The starting design was a nanobody modelled against a bacterial MoaF-like domain-containing protein, with its three CDR loops lying across the target's strands and adjoining loops.

Target sequence: MSMLSMQYAGTLIGREAVIDFPDSKADVRYTPQGQMVWHVVDSLGHVSDGCERLSYLQVSDSLHFLNWIEKTGFTVSQVIDTAQGTVQAFWSFADPASEGGHRSSMFVEGRFRFR

Starting nanobody: DVQLVESGGGLVQAGGSLRVSCAASGRIFRIWAMGWFRQAPGKEREFVAAIIWLGGSTYYADSVKGRFTISRDSAKNTVYLQMNSLKPEDTAVYYCAARYATDDVDLSDPELYAYWGQGTQVTVSS

Modelled complex:
């Protein structure tokens, strides 16, 4: 039973999108091979890009649940509502002073649209 | 890549205060922590202070606790080190450094920092 340990299914696959955050803009592509390829430009013009293996479950016609663990140690959980054009992301990252397993977290909100 | 530029060093009397700054630019997205290290002539680079960028948690070497304060201005991608009650033994070149998160969360290990500034001299006269 390989139940739910590797999920990558839904209508985002093969698509490109733009996610607007308050201080940055992300161009993302969801590959058929299970990866999210991203390119981010912040409000100061700083550029970052990457490619992360994505766990992805479409939970309804419009709601998509995406999860990944970045090589930099960030864990991200993201809900995209394609009907409302919203993104809710939960970032978890290392914080040695935190009593909660030496991690801290934050929510990040954004706007989603297909290209 | 990431560029770090320190400023604010100088000569100060013992017991005085000084604030050094580090401006970060380039591919700074996903930087986990920024910190300050210092190196006196003939000595190894030693940890001073660090800050977790997103969460703002701060860490200090025992020798500077209560005297130094690290802080950040995320809108300017800038880290500050406020140094109070300065002593002659605080005399050193102060280096700004930045690192990504890894399995090793030891903020005091200079070998885990990927990017370094050029350093700024702080001299504390008796």
């Amino acid at each position: 039973m390989s139940m739910l340990s590797m999920q990558y299914a839904g209508t985002l696959i093969g698509r490109e999108a733009v996610i607007d955050f308050p201080d940055s803009k992300a161009d993302v592509r969801y590959t058929p091979q299970g990866q999210m390829v991203w390119h981010v430009v912040d409000s100061l013009g700083h550029v970052s890009d990457g490619c992360e293996r994505l766990s992805y479950l479409q939970v309804s016609d419009s709601l998509h649940f995406l999860n990944w663990i970045e090589k930099t140690g960030f864990t991200v959980s993201q809900v995209i509502d394609t009907a409302q054009g919203t993104v809710q992301a939960f970032w978890s990252f290392a914080d040695p002073a935190s009593e909660g397993g030496h991690r801290s977290s934050m929510f990040v909100e954004g706007r989603f649209r297909f290209r | 890549d990431v560029q770090l530029v320190e400023s604010g060093g100088g000569l100060v009397q013992a017991g005085g205060s000084l604030r050094v700054s580090c401006a970060a630019s380039g591919r700074i997205f996903r930087i986990w922590a920024m910190g300050w290290f210092r190196q006196a002539p003939g000595k190894e680079r030693e940890f001073v202070a660090a800050i977790i960028w997103l969460g703002g948690s701060t860490y200090y070497a025992d020798s500077v606790k209560g005297r130094f304060t690290i802080s950040r201005d995320s809108a300017k991608n800038t880290v500050y080190l406020q140094m109070n009650s300065l002593k002659p033994e605080d005399t050193a070149v102060y280096y700004c450094a930045a690192r990504y998160a890894t399995d090793d969360v030891d903020l005091s290990d200079p070998e885990l920092y990927a990017y370094w500034g050029q350093g700024t001299q702080v001299t504390v006269s008796s």

In CDR1, Phe29 packed against the target's Trp38, Val40, Ser48 and Trp91, while Arg30 formed a salt bridge with target Glu70 and lay against Thr72, Phe74 and Trp91. In CDR2, Leu54 covered a hydrophobic target patch of Phe74, Trp91, Phe93 and Met106. Along the target's loops, binder Trp32 hydrogen-bonded to the backbone of Ala94, and binder Ser57 to Asp95. CDR3 reached target Thr72 and Pro96.

All structures and binding effects described here were computed, not measured. Each candidate was made from, and compared with, the best design so far, called the incumbent.

With G55Y applied, predicted binding was reduced. Gly55 in CDR2 had only grazed target Phe93, and the candidate could not be placed reliably. Tyrosine may have been too bulky for this spot.

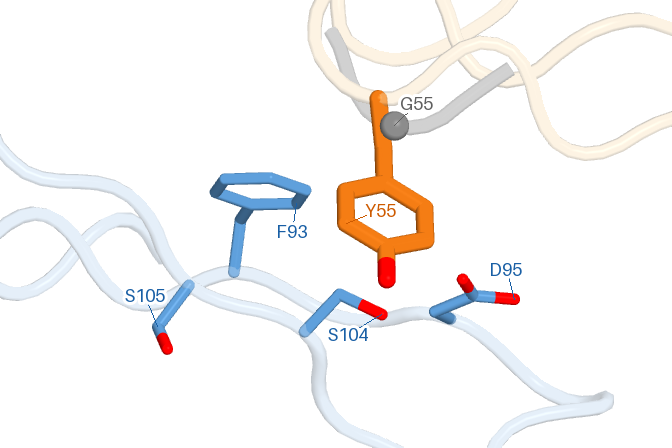
G55Y near target Phe93, Asp95 and Ser104, with the old residue in gray, the new side chain in orange and target residues in blue. Here and below, any dashes link polar atoms that lie close in one sampled model; the text follows the consensus of the predictions, so the two can differ.

The bottom line on S57D with A101S was poorer predicted binding. Binder Ser57 had hydrogen-bonded to target Asp95, and binder Ala101 had bonded backbone to backbone with target Thr72. No dependable pose emerged. Repulsion between neighbouring aspartates was plausible, but neither substitution was tested alone.

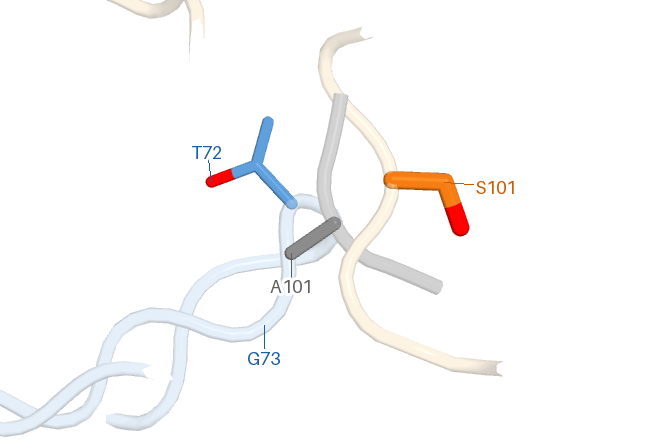
A101S laid onto the earlier pose, beside target Thr72 and Gly73.

G26M with R30K yielded a binder expected to grip about as firmly as the incumbent, which was retained. Binder Gly26 had only brushed target His46 and Val47. Lysine kept the positive charge that Arg30 had offered target Glu70, but the pose was too uncertain to show whether the salt bridge survived.

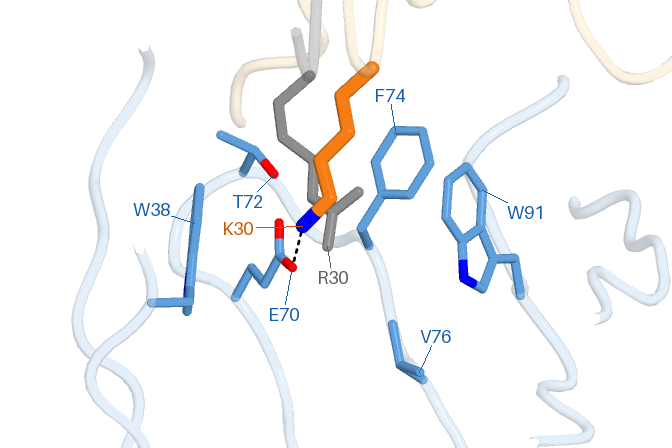
R30K among target Glu70, Thr72, Phe74 and Trp91.

Once G26S and A101I were introduced, the nanobody was predicted to bind more loosely. Binder Ala101 had held target Thr72 through its backbone, a bond that a branched side chain might disturb. Without a reliable pose, the loss of glycine's flexibility in CDR1 remained just as possible a cause.

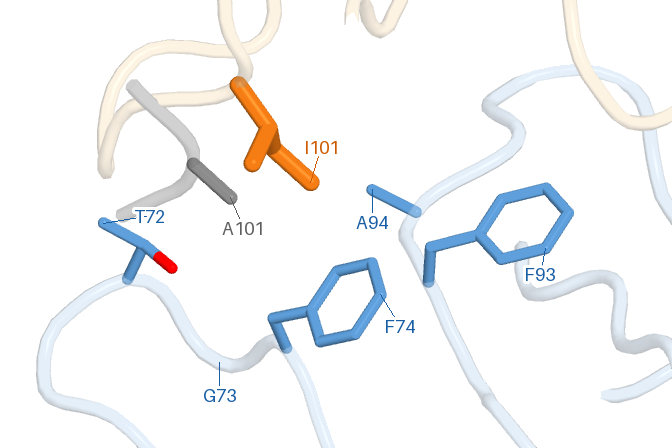
A101I with target Thr72, Phe74, Phe93 and Ala94.

According to the prediction, the candidate carrying Y100L and L107I bound worse than the incumbent. In CDR3, Tyr100 had rested on target Thr72 and Leu107 on target Pro96. Both substitutions reshaped a packing side chain, but where the replacements sat was unresolved.

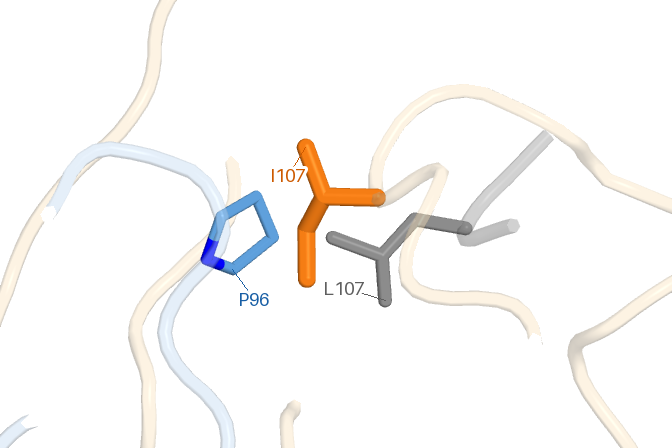
L107I beside target Pro96.

The Y100M candidate's computed affinity sank below the incumbent's. Its pose was also uncertain, but this lone substitution suggested that flexible methionine was a poor replacement for the flat ring that had lain against target Thr72.

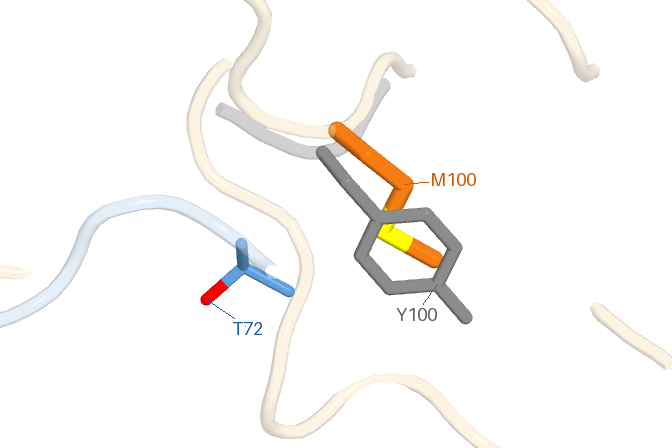
Y100M beside target Thr72.

With R30K and G55D applied, modelled binding was reduced. There was no trustworthy pose to show the fate of the salt bridge to target Glu70. Since lysine had been tolerated alongside G26M, suspicion fell on binder Asp55, which would bring a negative charge near the target's hydrophobic Phe93 and acidic Asp95.

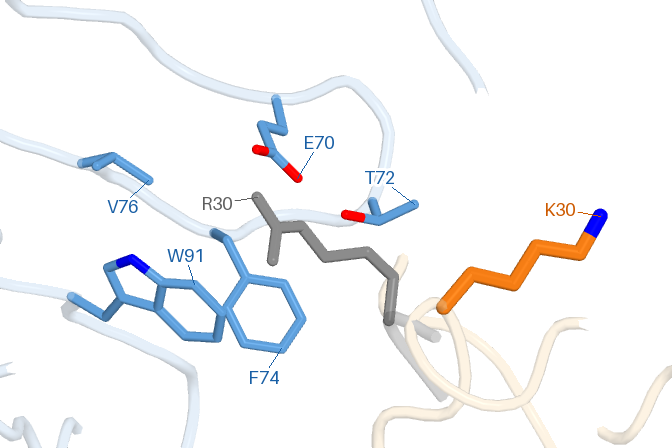
R30K laid onto the earlier pose, near target Glu70, Phe74 and Trp91.

The bottom line on G55A was greatly improved predicted binding, and this candidate became the incumbent. Where glycine had hardly reached target Phe93, alanine packed against it. A methyl group probably filled a small gap beside the ring without tyrosine's bulk or aspartate's charge. Elsewhere, binder Phe29 gained a backbone hydrogen bond to target Ser48 and left target Trp91, while binder Leu107 lost its packing on target Pro96.

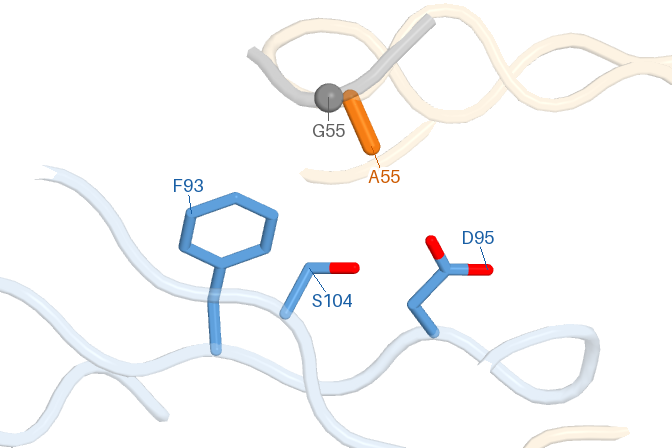
G55A with target Phe93, Asp95 and Ser104.

I31L with A114E yielded a binder predicted to grip more firmly than the incumbent, and both were carried forward. Neither position, in CDR1 and CDR3 respectively, touched the target consistently before or after, so direct contacts did not explain the gain. The loops may have resettled: binder Thr102 now hydrogen-bonded to the backbone of target Thr72 and packed against target Ala94, while binder Arg30 and Tyr100 eased off Thr72.

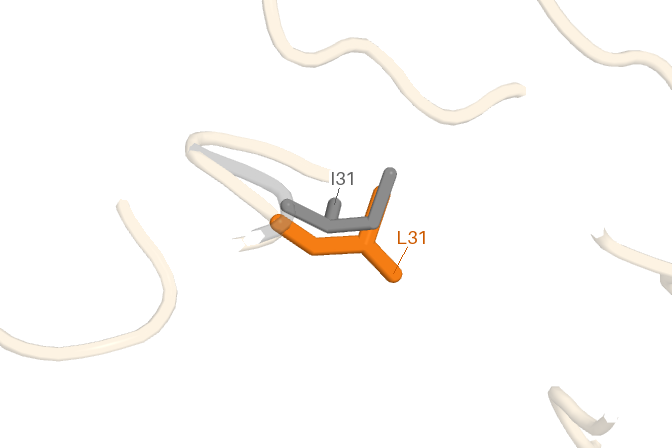
I31L, with no target residue near enough to be drawn.

Once Y100F and V105T were introduced, the nanobody was predicted to bind more tightly, and it became the incumbent. Binder Phe100 skimmed target Thr72 just as tyrosine had. Binder Val105 had packed against target Pro96, whereas threonine only brushed Pro96 and Ala94. These contacts offered no clear reason for the gain, and the credit belonged to the pair.

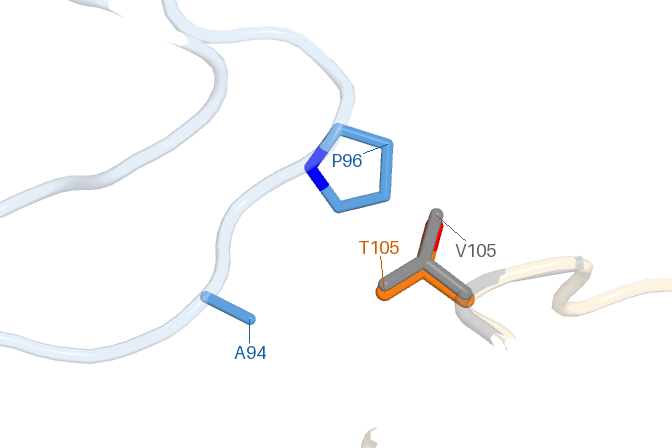
V105T beside target Ala94 and Pro96.

According to the prediction, the F100L candidate bound worse than the incumbent. Phenylalanine's light touch on target Thr72 disappeared with leucine. Together with the methionine result, this suggested a preference for an aromatic ring, perhaps to support the shape of CDR3.

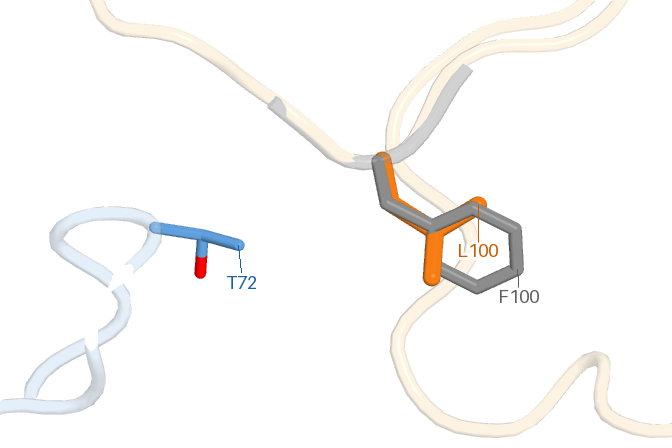
F100L near target Thr72.

The S57G candidate's expected affinity fell below the incumbent's. Glycine removed the hydroxyl group, and the hydrogen bond to target Asp95 vanished. Binder Ile52 shifted from target Phe93 to Pro96, and binder Arg27 and Thr102 lost their bonds to the backbones of target Asp49 and Thr72, respectively.

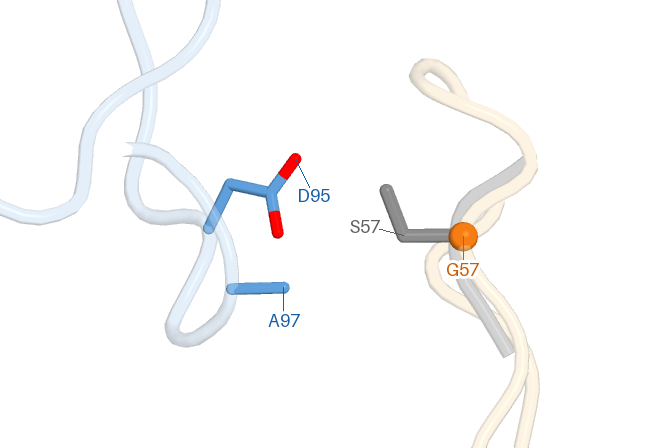
S57G near target Asp95 and Ala97.

With S57A applied, predicted binding was reduced. Alanine lay just within reach of target Asp95 but could not replace serine's hydrogen bond. Binder Ile52 again left target Phe93, and binder Thr102 lost its hold on target Thr72 and Ala94. Since alanine fell short too, the missing hydroxyl was a likelier explanation than glycine's flexibility.

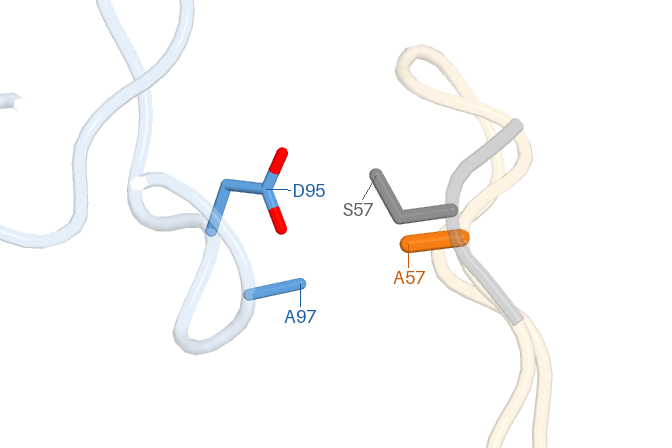
S57A near target Asp95 and Ala97.

The bottom line on A55S with F100D was poorer computed binding. Binder Ser55 stayed against target Phe93 and added a hydrogen bond to target Asp95, but binder Asp100 lost touch with target Thr72. In CDR1, Arg27 lost its salt bridge and hydrogen bond to target Asp49, and Phe29 its backbone bond to target Ser48. The new bond apparently did not offset these losses, although neither substitution could be blamed alone.

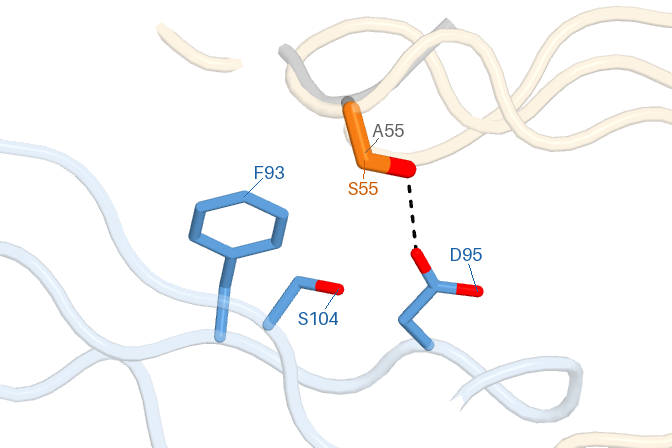
A55S with target Phe93, Asp95 and Ser104.

F29V with A101L yielded a binder predicted to grip far less firmly than the incumbent. Binder Phe29 had spanned target Trp38, Val40 and Ser48, whereas the shorter valine made no lasting contact. Binder Leu101, like alanine before it, met the target only lightly. Binder Ser25, Arg27 and Arg30 also lost contacts, suggesting that the ring had anchored CDR1, though F29V was not tested separately.

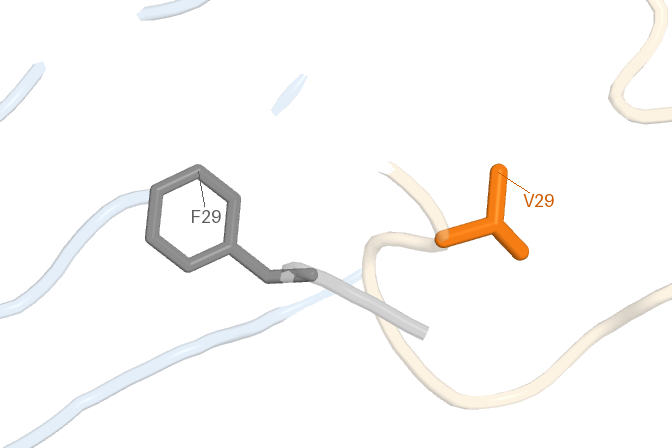
F29V, with the old binder laid onto the new pose and no target residue near enough to be drawn.

Once R30K and L54M were introduced, the nanobody was predicted to bind far more loosely. Binder Lys30 kept the salt bridge to target Glu70 and added packing on target Trp91, while binder Met54 covered the same hydrophobic patch as leucine. In CDR3, Ala101 settled against target Thr72, but Thr102 lost its hold on target Thr72 and Ala94. The contacts of the substituted residues did not explain so large a drop.

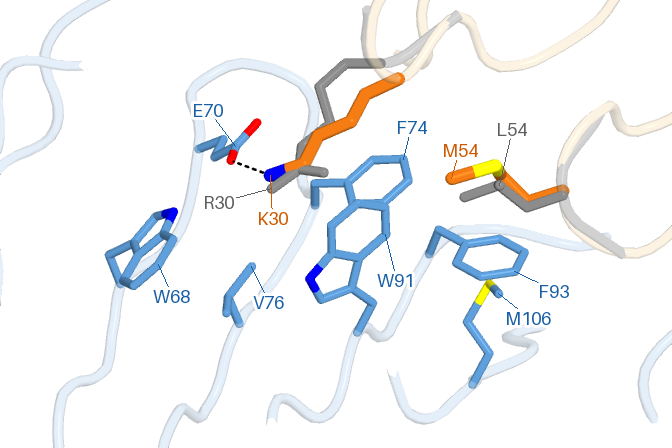
R30K and L54M with target Glu70, Phe74, Trp91, Phe93 and Met106.

According to the prediction, the candidate carrying R30G and T102V bound far worse than the incumbent. It had no dependable pose. Glycine removed the side chain that had paired with target Glu70 and lain on target Phe74. Valine kept the shape of binder Thr102 but lacked the hydroxyl that had probably bonded to the backbone of target Thr72. Either loss could have mattered.

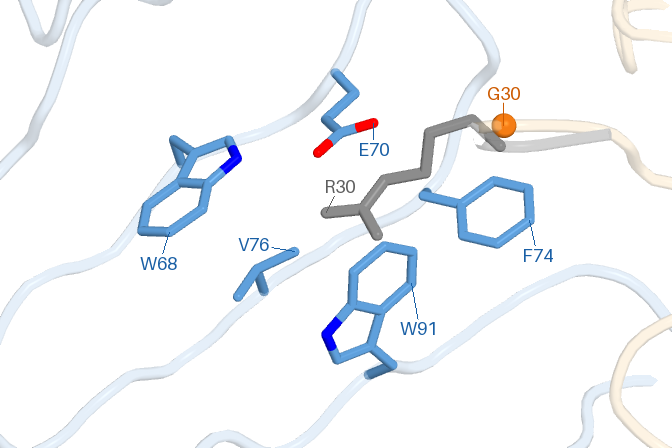
R30G among target Trp68, Glu70, Phe74 and Trp91.

With S57N and F100Y, computed affinity sank far below the incumbent's. Binder Asn57 still hydrogen-bonded to target Asp95, and binder Tyr100 packed more fully on target Thr72 than phenylalanine had, so the contacts left the result unexplained. The longer asparagine may have fitted CDR2 less well, but its effect was not isolated.

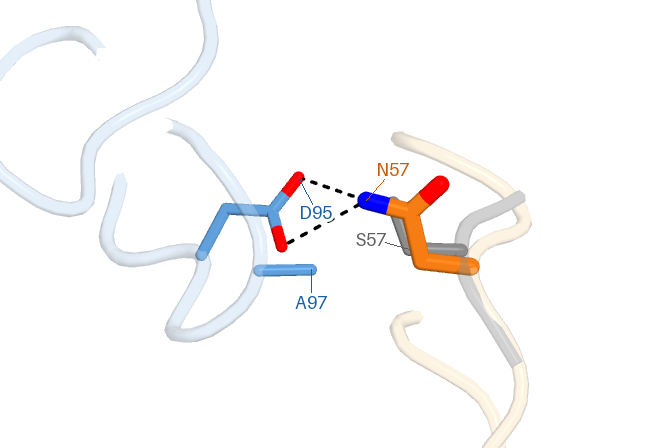
S57N near target Asp95 and Ala97.

The best design overall carried I31L, G55A, Y100F, V105T and A114E. It was predicted to bind far better than the start, and its interface was modelled with confidence.

Final nanobody: DVQLVESGGGLVQAGGSLRVSCAASGRIFRLWAMGWFRQAPGKEREFVAAIIWLAGSTYYADSVKGRFTISRDSAKNTVYLQMNSLKPEDTAVYYCAARFATDDTDLSDPELYEYWGQGTQVTVSS

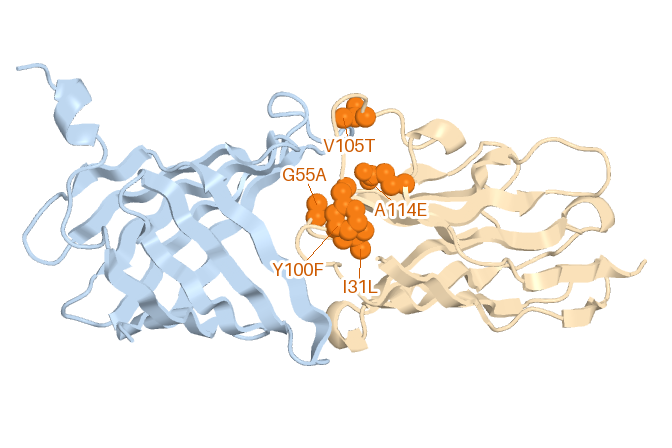
The final complex, with the target in pale blue, the binder in pale orange and the side chains that differ from the start as orange spheres.

The predictions favored a binder that covered the target's hydrophobic strands and made polar contacts around them. In CDR1, that meant an aromatic Phe29 against target Trp38 and Val40, with positively charged Arg27 and Arg30 facing target Asp49 and Glu70. In CDR2, it meant nonpolar Ile52, Leu54 and a small Ala55 around target Phe93, with alanine the only improvement traced to a single substitution. On the target's loops, binder Ser57 and Tyr59 offered hydroxyls to Asp95, binder Trp32 lay against Ala94 and Pro96, and binder Thr102 bonded to the backbone of Thr72. An aromatic residue was preferred at binder position 100 despite its slight contact.

The predictions disfavored a bulky ring at binder position 55, loss of the Ser57 hydroxyl and loss of the ring at position 100. Less certainly, because the substitutions came in pairs, they argued against acidic residues near target Asp95, against shortening binder Phe29 or Arg30, and against exchanging Arg30 and Leu54 together, even for chemically similar residues.